# Substitutions in a nanobody against a bacterial methyltransferase

The target is a bacterial class I SAM-dependent methyltransferase.

Target sequence: MKPTETGRLYDSIASWWNDQQCQSLAGIHFLDRAIRLCVNQRNALDAGCGSGGRMIAALEKAGFQVTGIDVSQAMIAYARTRHPDSHFMHVEVCAWQPQQQYDAIIAWDSLFHLPYAEQSHVIKKLCNALCGGGVILFTAGGIDGEITGQMCGKEFYYSSLAEEEYLKIMQENGCRCILMDRDQYPEEHVVFIGQKTNMRDTERG

Starting nanobody sequence, with each chain numbered sequentially: QVQLVESGGGLVQAGGSLRLSCAASGFTVSDYYMYWYRQAPGKEREWVAAISRRDGTPEYADSVKGRFTISRDNAKNTVYLQMNSLKPEDTAVYYCYVYRRLDYWGQGTQVTVSA

Predicted structure:
């Protein structure tokens, strides 16, 4: 499924999502842990930010200037209303090119909608968009492959790499794994927290 | 099916202690991250403590670190929050929380800390 098709599916449920689902507190503890690990707390990216809410609010409270990206135009419209001090872009992450680096990058329950062929490339892109000492928090299915599933009476596409492949990509792109945990047993849902090395700091010596 | 029942709240003077319990049914607490949240009047719910699945590693919000201890008893399928050195700022409804396909909350237990 192309990212734009996923965006149109989310457009069709955006009102329900904004009223009901965006209030879930799943993952807030992991986000707080990720924020505490950040060397600096200036700029954050929420990749697949949906309608905003809990995660962007926590980032703003910690002092980050937040940029949110999402393929759903309806979700972005809700996010702009909810977070007037943050910046939002209606874009697909596969084609998007970062114009800056970030101290924190969050991709909570967004990357598993990507086409399977794009999984490696997007993780590499996000890791390379981190400042030294920056932190990435993302979730994935953790089992290599593609499936479909039902949500709100609509069929959604999902894909994932194996857990060890995500770890390999992170390590190859300068991110040390801080946490990899299957947090929603029995579901195939894995939380990753990684931290970019401060190689530039050692070179200043 | 999934049910969380908090108990142990009450009125206590500043500097005092309370122990909260969360009895869980419909799932095994050691298979999931288990949380305590609190909500003061007029404020949003905030997480207070978490205990990881399996190995039971605890984690705390800065505002309670060093004063509160989360633990669990797998045989009783129960999660605890030991609250020491209580302050008036700890006054809130305390909720047990788990995410298992959906958010599940207990009914909450009131903790009131008088000056």
């Amino acid at each position: 499924m192309k990212p734009t098709e996923t965006g149109r599916l989310y457009d069709s449920i955006a009102s329900w999502w904004n009223d009901q689902q965006c209030q879930s507190l799943a993952g807030i503890h992991f986000l707080d842990r990720a924020i505490r690990l950040c060397v600096n707390q200036r700029n954050a990216l929420d990749a697949g930010c949906g309608s905003g809410g809990r995660m962007i609010a926590a980032l703003e409270k910690a002092g980050f200037q937040v940029t949110g990206i999402d393929v759903s135009q309806a979700m972005i419209a809700y996010a702009r209303t909810r977070h007037p001090d943050s910046h939002f872009m209606h874009v697909e992450v596969c084609a998007w090119q970062p114009q800056q680096q970030y101290d924190a990058i969050i991709a909570w329950d967004s990357l598993f909608h990507l086409p399977y062929a794009e999984q490696s490339h997007v993780i590499k892109k996000l890791c390379n968009a981190l400042c030294g000492g920056g932190v990435i928090l993302f979730t994935a299915g953790g089992i290599d492959g593609e499936i479909t599933g039902q949500m709100c009476g609509k069929e959604f596409y999902y894909s994932s790499l194996a857990e060890e492949e995500y770890l390999k990509i992170m390590q190859e792109n300068g991110c040390r794994c801080i946490l990899m945990d299957r947090d929603q047993y029995p579901e195939e849902h894995v939380v990753f927290i990684g931290q970019k090395t401060n190689m530039r700091d050692t070179e200043r010596g | 099916q999934v049910q969380l029942v908090e108990s142990g709240g009450g009125l206590v003077q500043a500097g005092g202690s309370l122990r909260l319990s969360c009895a869980a049914s419909g799932f095994t607490v050691s298979d999931y991250y288990m949380y305590w949240y609190r909500q003061a009047p007029g404020k949003e719910r905030e997480w207070v403590a978490a205990i990881s699945r399996r190995d039971g590693t605890p984690e705390y919000a800065d505002s309670v670190k060093g004063r509160f201890t989360i633990s669990r008893d797998n045989a009783k399928n129960t999660v605890y929050l030991q609250m020491n050195s209580l302050k008036p700022e700890d006054t809130a409804v305390y909720y047990c929380y788990v995410y298992r396909r959906l958010d599940y909350w207990g009914q909450g237990t009131q903790v009131t800390v008088s000056a």

All structures and binding effects described here are computed rather than measured.

## 1. Asp103→Glu

In this model, Asp103→Glu in the nanobody's CDR3 appears to leave binding no better or worse. Aspartate hydrogen-bonds to target Ser24 and the backbone of target Leu25. The longer glutamate keeps these bonds and also reaches the backbone of target Ala26. Elsewhere, binder Tyr32 gains contact with target Gln184 while binder Tyr97 loses its packing against target Leu25, so the changes may cancel. The starting design remains the baseline.

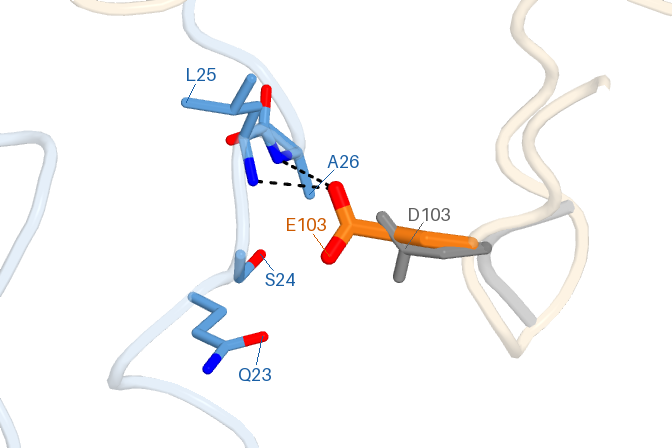
Asp103→Glu, with the old side chain gray, the new one orange, and target Gln23, Ser24, Leu25 and Ala26 blue. Dashes in these pictures mark polar contacts in a single prediction; the text goes by what most predictions agree on, which may be fewer bonds.

## 2. Tyr35→Leu

For Tyr35→Leu in CDR1, the prediction is reduced binding. The tyrosine rests against target His29, whereas the leucine variant cannot be placed reliably on the target. A shorter, branched side chain may be a poor replacement for an aromatic ring beside histidine. Tyr35 stays.

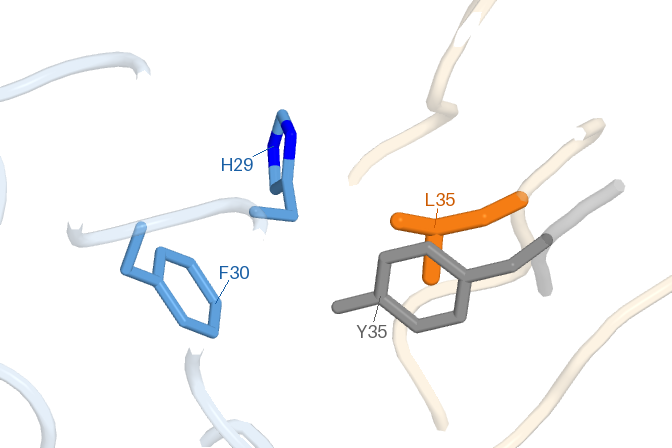
Tyr35→Leu beside target His29 and Phe30.

## 3. Arg53→Lys

With Arg53→Lys in CDR2, computed binding comes out far weaker than for the baseline. Arginine forms a salt bridge with target Asp181, and both touches target Arg182 and hydrogen-bonds to its backbone. Lysine preserves the charge but yields no dependable complex. The site probably needs arginine's broad guanidinium group, which can serve several partners at once, and Arg53 is retained.

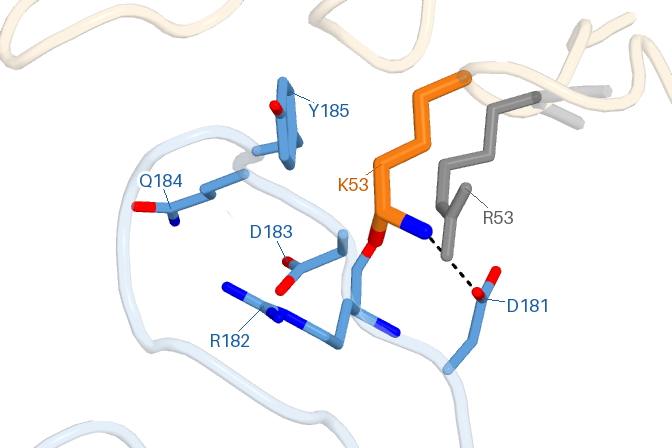
Arg53→Lys with the target segment from Asp181 to Tyr185.

## 4. Tyr32→His and Arg100→Leu

The variant combining Tyr32→His in CDR1 with Arg100→Leu in CDR3 is expected to be better able to bind. Like tyrosine, histidine lies against target Tyr185 and hydrogen-bonds to its backbone. Arg100 has no stable target partner, and leucine only grazes the same Tyr185. These similar contacts do not explain the gain, and neither substitution can be credited alone. Both enter the baseline.

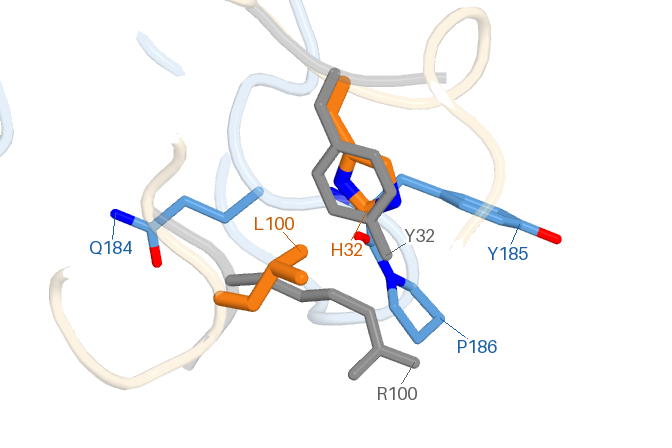
Tyr32→His and Arg100→Leu near target Gln184, Tyr185 and Pro186.

## 5. Tyr99→Asp

The result for Tyr99→Asp in CDR3 is that predicted binding deteriorates sharply. The tyrosine contacts target Ala26 and Gln184, and with aspartate the binding arrangement becomes uncertain. Lost packing may contribute, as may a new negative charge near a target loop that already carries Asp183 and Glu187. The baseline is unchanged.

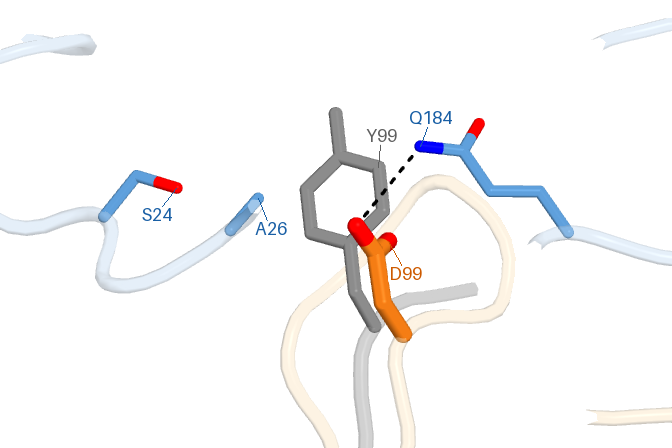
Tyr99→Asp with target Ser24, Ala26 and Gln184.

## 6. Tyr33→Phe

In this model, Tyr33→Phe in CDR1 appears to make the nanobody far worse at binding. Tyr33 sits against target Phe30, Asp181 and Asp183 and hydrogen-bonds to that Asp181. Phenylalanine lacks only the hydroxyl, yet no convincing complex emerges, which suggests that this hydrogen bond anchors the interface. Tyrosine is kept.

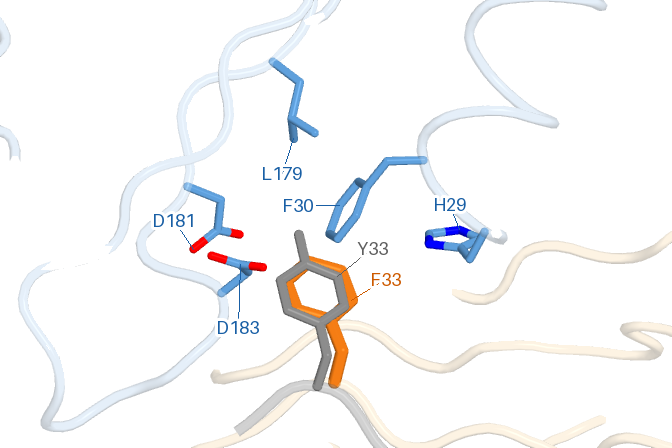
Tyr33→Phe among target His29, Phe30, Leu179, Asp181 and Asp183.

## 7. Asp31→Glu, Tyr33→Val and Tyr35→Asn

For Asp31→Glu, Tyr33→Val and Tyr35→Asn together, the prediction is greatly reduced binding. The original CDR1 residues meet target Tyr185, the patch around target Asp181, and target His29, respectively. The variant has no reliable placement and is dropped. Losing the Tyr33 hydroxyl could be enough, although the individual effects cannot be separated.

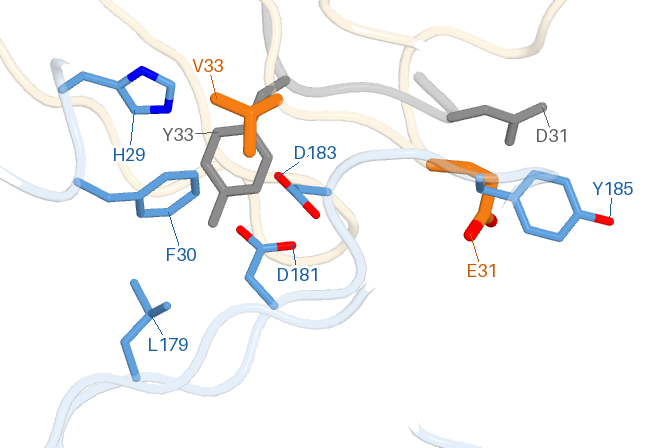
Tyr33→Val and Asp31→Glu with target residues including Phe30, Asp181, Asp183 and Tyr185.

## 8. Glu59→Asp

With Glu59→Asp in CDR2, modelled binding comes out far stronger than for the baseline. Both acids touch and hydrogen-bond to His29 on a target helix. Glutamate also lies against target Arg33 and pairs with its charge, whereas aspartate, one methylene shorter, forms its salt bridge with target Arg36. Since the charge is unchanged, the gain plausibly reflects better geometry or a less flexible side chain. Asp59 joins the baseline.

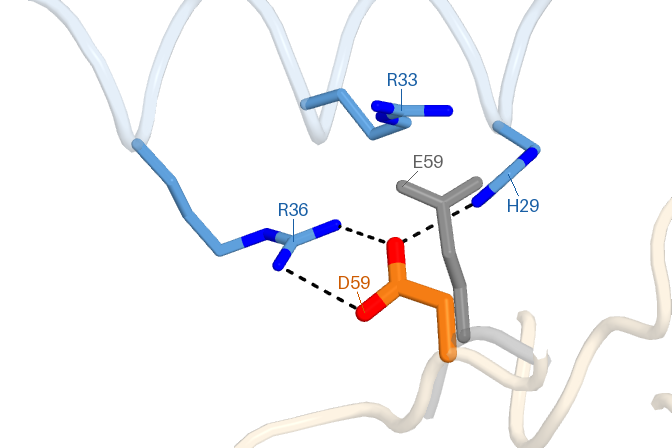
Glu59→Asp beside target His29, Arg33 and Arg36.

## 9. Tyr35→Arg, Leu100→Gln and Asp103→Asn

The variant carrying Tyr35→Arg, Leu100→Gln and Asp103→Asn is expected to be much less able to bind. It replaces the ring against target His29, alters a marginal contact with target Tyr185, and neutralizes the acid bonded to target Ser24 and Leu25. Its own contacts are too uncertain to interpret, though variant 2 makes position 35 a suspect. None of these substitutions is kept.

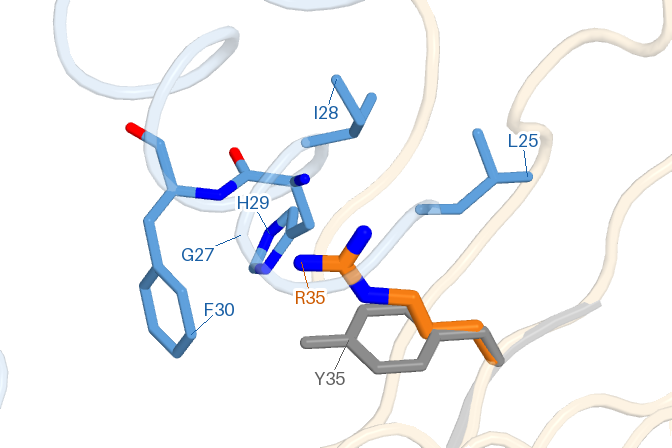
Tyr35→Arg overlaid on the baseline pose, near target Leu25, Ile28, His29 and Phe30.

## 10. Tyr35→Met and Asp103→Leu

The result for Tyr35→Met with Asp103→Leu is that computed binding falls steeply. Methionine offers target His29 no aromatic ring, and leucine's side chain cannot reproduce the hydrogen bonds to target Ser24 and the Leu25 backbone. Either loss could matter, but there is no trustworthy structure to decide between them. The baseline stands.

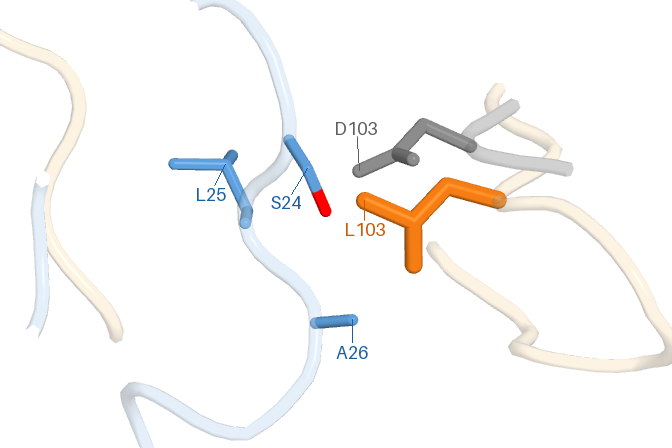
Asp103→Leu beside target Ser24, Leu25 and Ala26.

## 11. Tyr99→Asn, Arg101→Gly and Asp103→Glu

In this model, Tyr99→Asn, Arg101→Gly and Asp103→Glu together appear to improve binding. Asn99 keeps contact with target Gln184 but gives up target Ala26. Gly101 forfeits the salt bridge to target Glu187 and only brushes that loop. Glu103 preserves aspartate's bonds and adds packing and a backbone hydrogen bond at target Ala26.

Nearby, binder Tyr97 loses its packing against target Leu25 and its bond to target Ala26. Framework Arg45 now meets that Leu25, and binder Arg53 packs against target Asp181. Because Asp103→Glu alone is neutral in variant 1, the gain presumably depends on the other substitutions or the altered baseline. All three are carried forward.

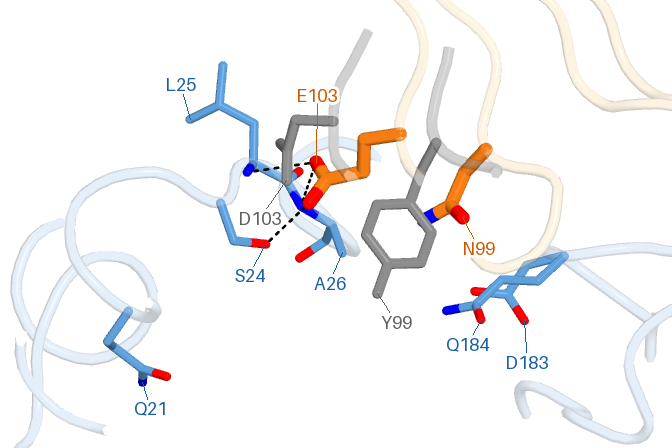
Asp103→Glu and Tyr99→Asn with target residues including Ser24, Leu25, Ala26 and Gln184.

## 12. Tyr33→Lys, Tyr35→Phe and Asn99→Val

For Tyr33→Lys, Tyr35→Phe and Asn99→Val, the prediction is a large loss of binding. The baseline residues engage target Asp181, His29 and Gln184, respectively, and the variant settles into no credible pose. Lysine could in principle pair with that aspartate, but may lack the shape that tyrosine supplies. The other substitutions may also contribute, and the set is discarded.

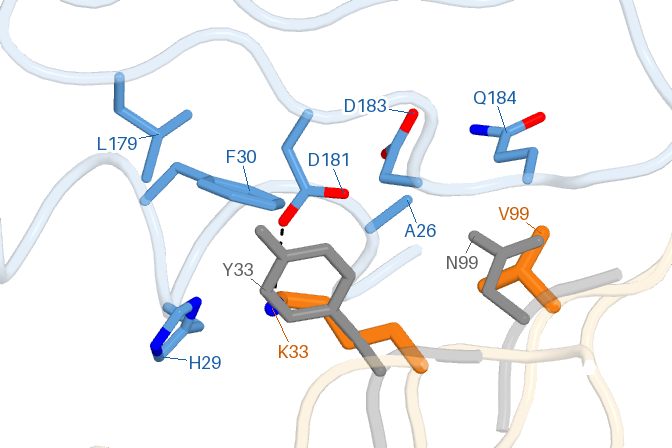
Tyr33→Lys and Asn99→Val with target residues including Phe30, Asp181, Asp183 and Gln184.

## 13. Asp59→Leu and Glu103→Trp

With Asp59→Leu and Glu103→Trp, predicted binding comes out far weaker than for the baseline. The nanobody adopts a different pose. Position 59 leaves target His29 and Arg36 for target Glu163, Glu164, Leu167 and Met180, while position 103 leaves the target's Ser24 loop for its His29. The acids' polar bonds therefore seem to help orient the binder, and both are retained.

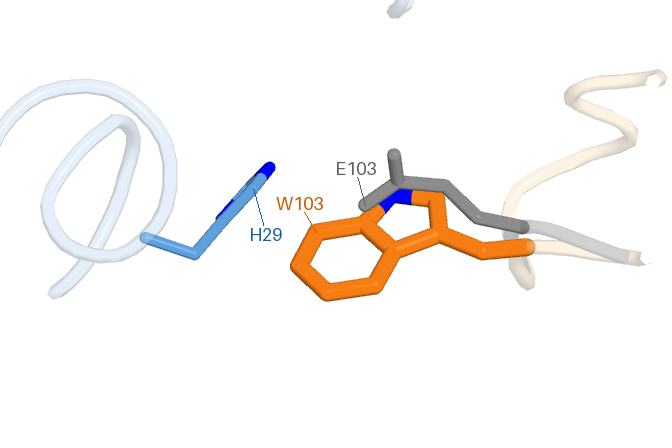
Glu103→Trp beside target His29, with the baseline binder overlaid on the variant's pose.

## 14. Tyr35→Gln and Asp59→Arg

The variant with Tyr35→Gln and Asp59→Arg is expected to be far less able to bind. Both original residues contact target His29, and Asp59 also pairs with target Arg36. Reversing that charge probably brings repulsion on top of the lost ring, although the variant's geometry is unresolved. Neither substitution is adopted.

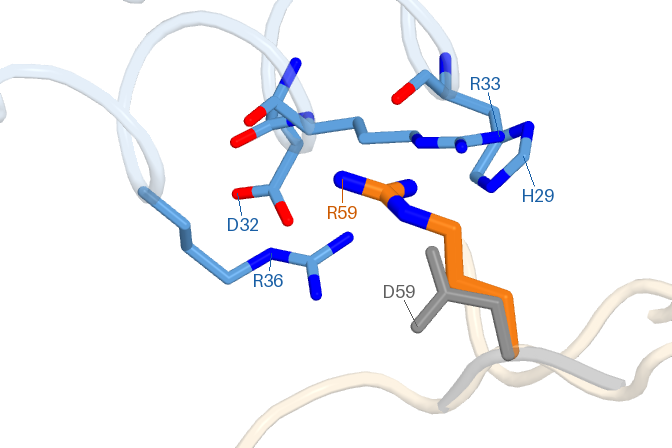
Asp59→Arg overlaid on the baseline pose, with target His29, Asp32, Arg33 and Arg36.

## 15. Tyr97→Lys and Gly101→Ala

The result for Tyr97→Lys with Gly101→Ala is that modelled binding deteriorates greatly. In the baseline, Tyr97 only skims target Leu25 and Ala26, as Gly101 does target Gln184 and Glu187. Such light contacts do not explain the loss, and the variant cannot be positioned with confidence. One possibility is that these residues support the shape of CDR3. Both stay.

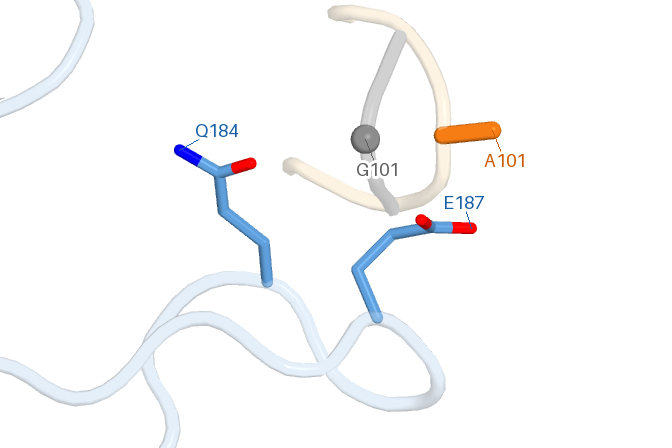
Gly101→Ala overlaid on the baseline pose, near target Gln184 and Glu187.

## 16. His32→Phe and Arg53→Glu

In this model, His32→Phe with Arg53→Glu appears to leave binding much worse. Phenylalanine spreads across target Gln184, Tyr185 and Pro186 but loses histidine's backbone hydrogen bond. Glu53 puts a negative charge beside target Asp181, where arginine supplies a salt bridge. Binder Arg54 takes over that pairing, apparently without making up the loss. The baseline is kept.

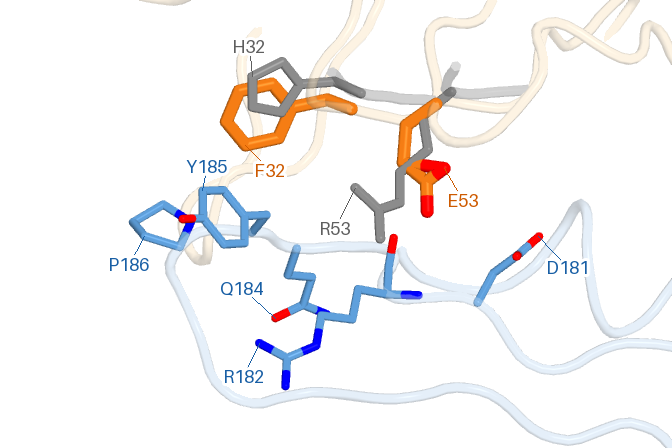
Arg53→Glu and His32→Phe with target Asp181, Arg182, Gln184, Tyr185 and Pro186.

## 17. Tyr33→Asp, Arg53→Tyr and Tyr97→Trp

For Tyr33→Asp, Arg53→Tyr and Tyr97→Trp, the prediction is reduced binding. Asp33 replaces a hydrogen-bond donor to target Asp181 with a like charge. Tyr53 preserves the bond to the backbone of target Arg182 but cannot form the salt bridge. Trp97 lies more fully against target Leu25 and Ala26, while binder Glu103 loses its bond to the latter, and binder Arg54 gains one to the backbone of target Met180. Poorer chemistry around target Asp181 plausibly outweighs the additions, and the variant is set aside.

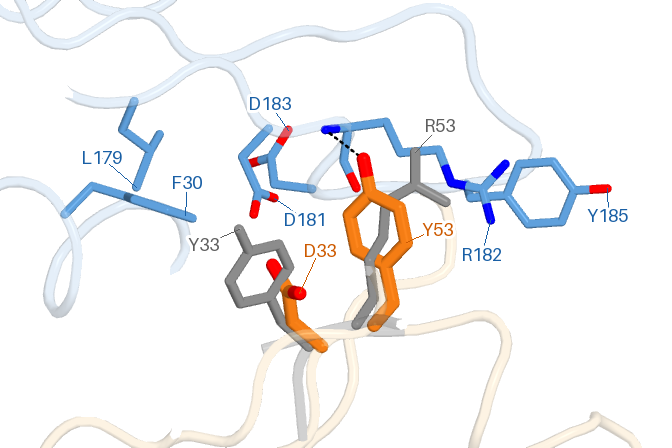
Tyr33→Asp and Arg53→Tyr with target residues including Phe30, Asp181, Arg182 and Asp183.

## The resulting design

Variant 11 is the best overall and is predicted to bind far better than the starting nanobody, with a confidently modelled interface. It carries Tyr32→His, Glu59→Asp, Tyr99→Asn, Arg100→Leu, Arg101→Gly and Asp103→Glu.

Final sequence: QVQLVESGGGLVQAGGSLRLSCAASGFTVSDHYMYWYRQAPGKEREWVAAISRRDGTPDYADSVKGRFTISRDNAKNTVYLQMNSLKPEDTAVYYCYVNLGLEYWGQGTQVTVSA

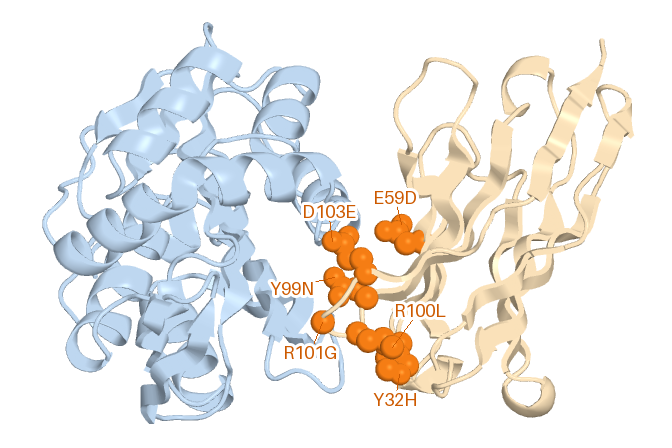
The final complex, with the target pale blue, the binder pale orange and the substituted side chains as orange spheres.

The predictions favor binder Tyr33 and Arg53 around target Asp181, where even phenylalanine and lysine, respectively, are very costly. At the target helix bearing His29 and Arg36, they favor tyrosine at binder position 35 and a short acid at 59. Glu59→Asp is the only substitution shown to improve predicted binding by itself.

The evidence at the target's loops comes mostly from combined substitutions. It favors an acid at binder position 103 to bond with target Ser24 and the adjoining backbone, and a ring capable of hydrogen bonding at 32 beside target Tyr185. Framework Tyr37, Arg45 and Trp105 cover target Leu25, though they are untested. In a suitable CDR3, neutral asparagine serves at 99 and the Arg101 salt bridge is dispensable.

The predictions argue against acids at binder positions 33, 53 and 99, near the target's own acidic residues. They also disfavor replacing Tyr35, as well as the tested combinations that put a positive or hydrophobic residue at 59 or a hydrophobic one at 103.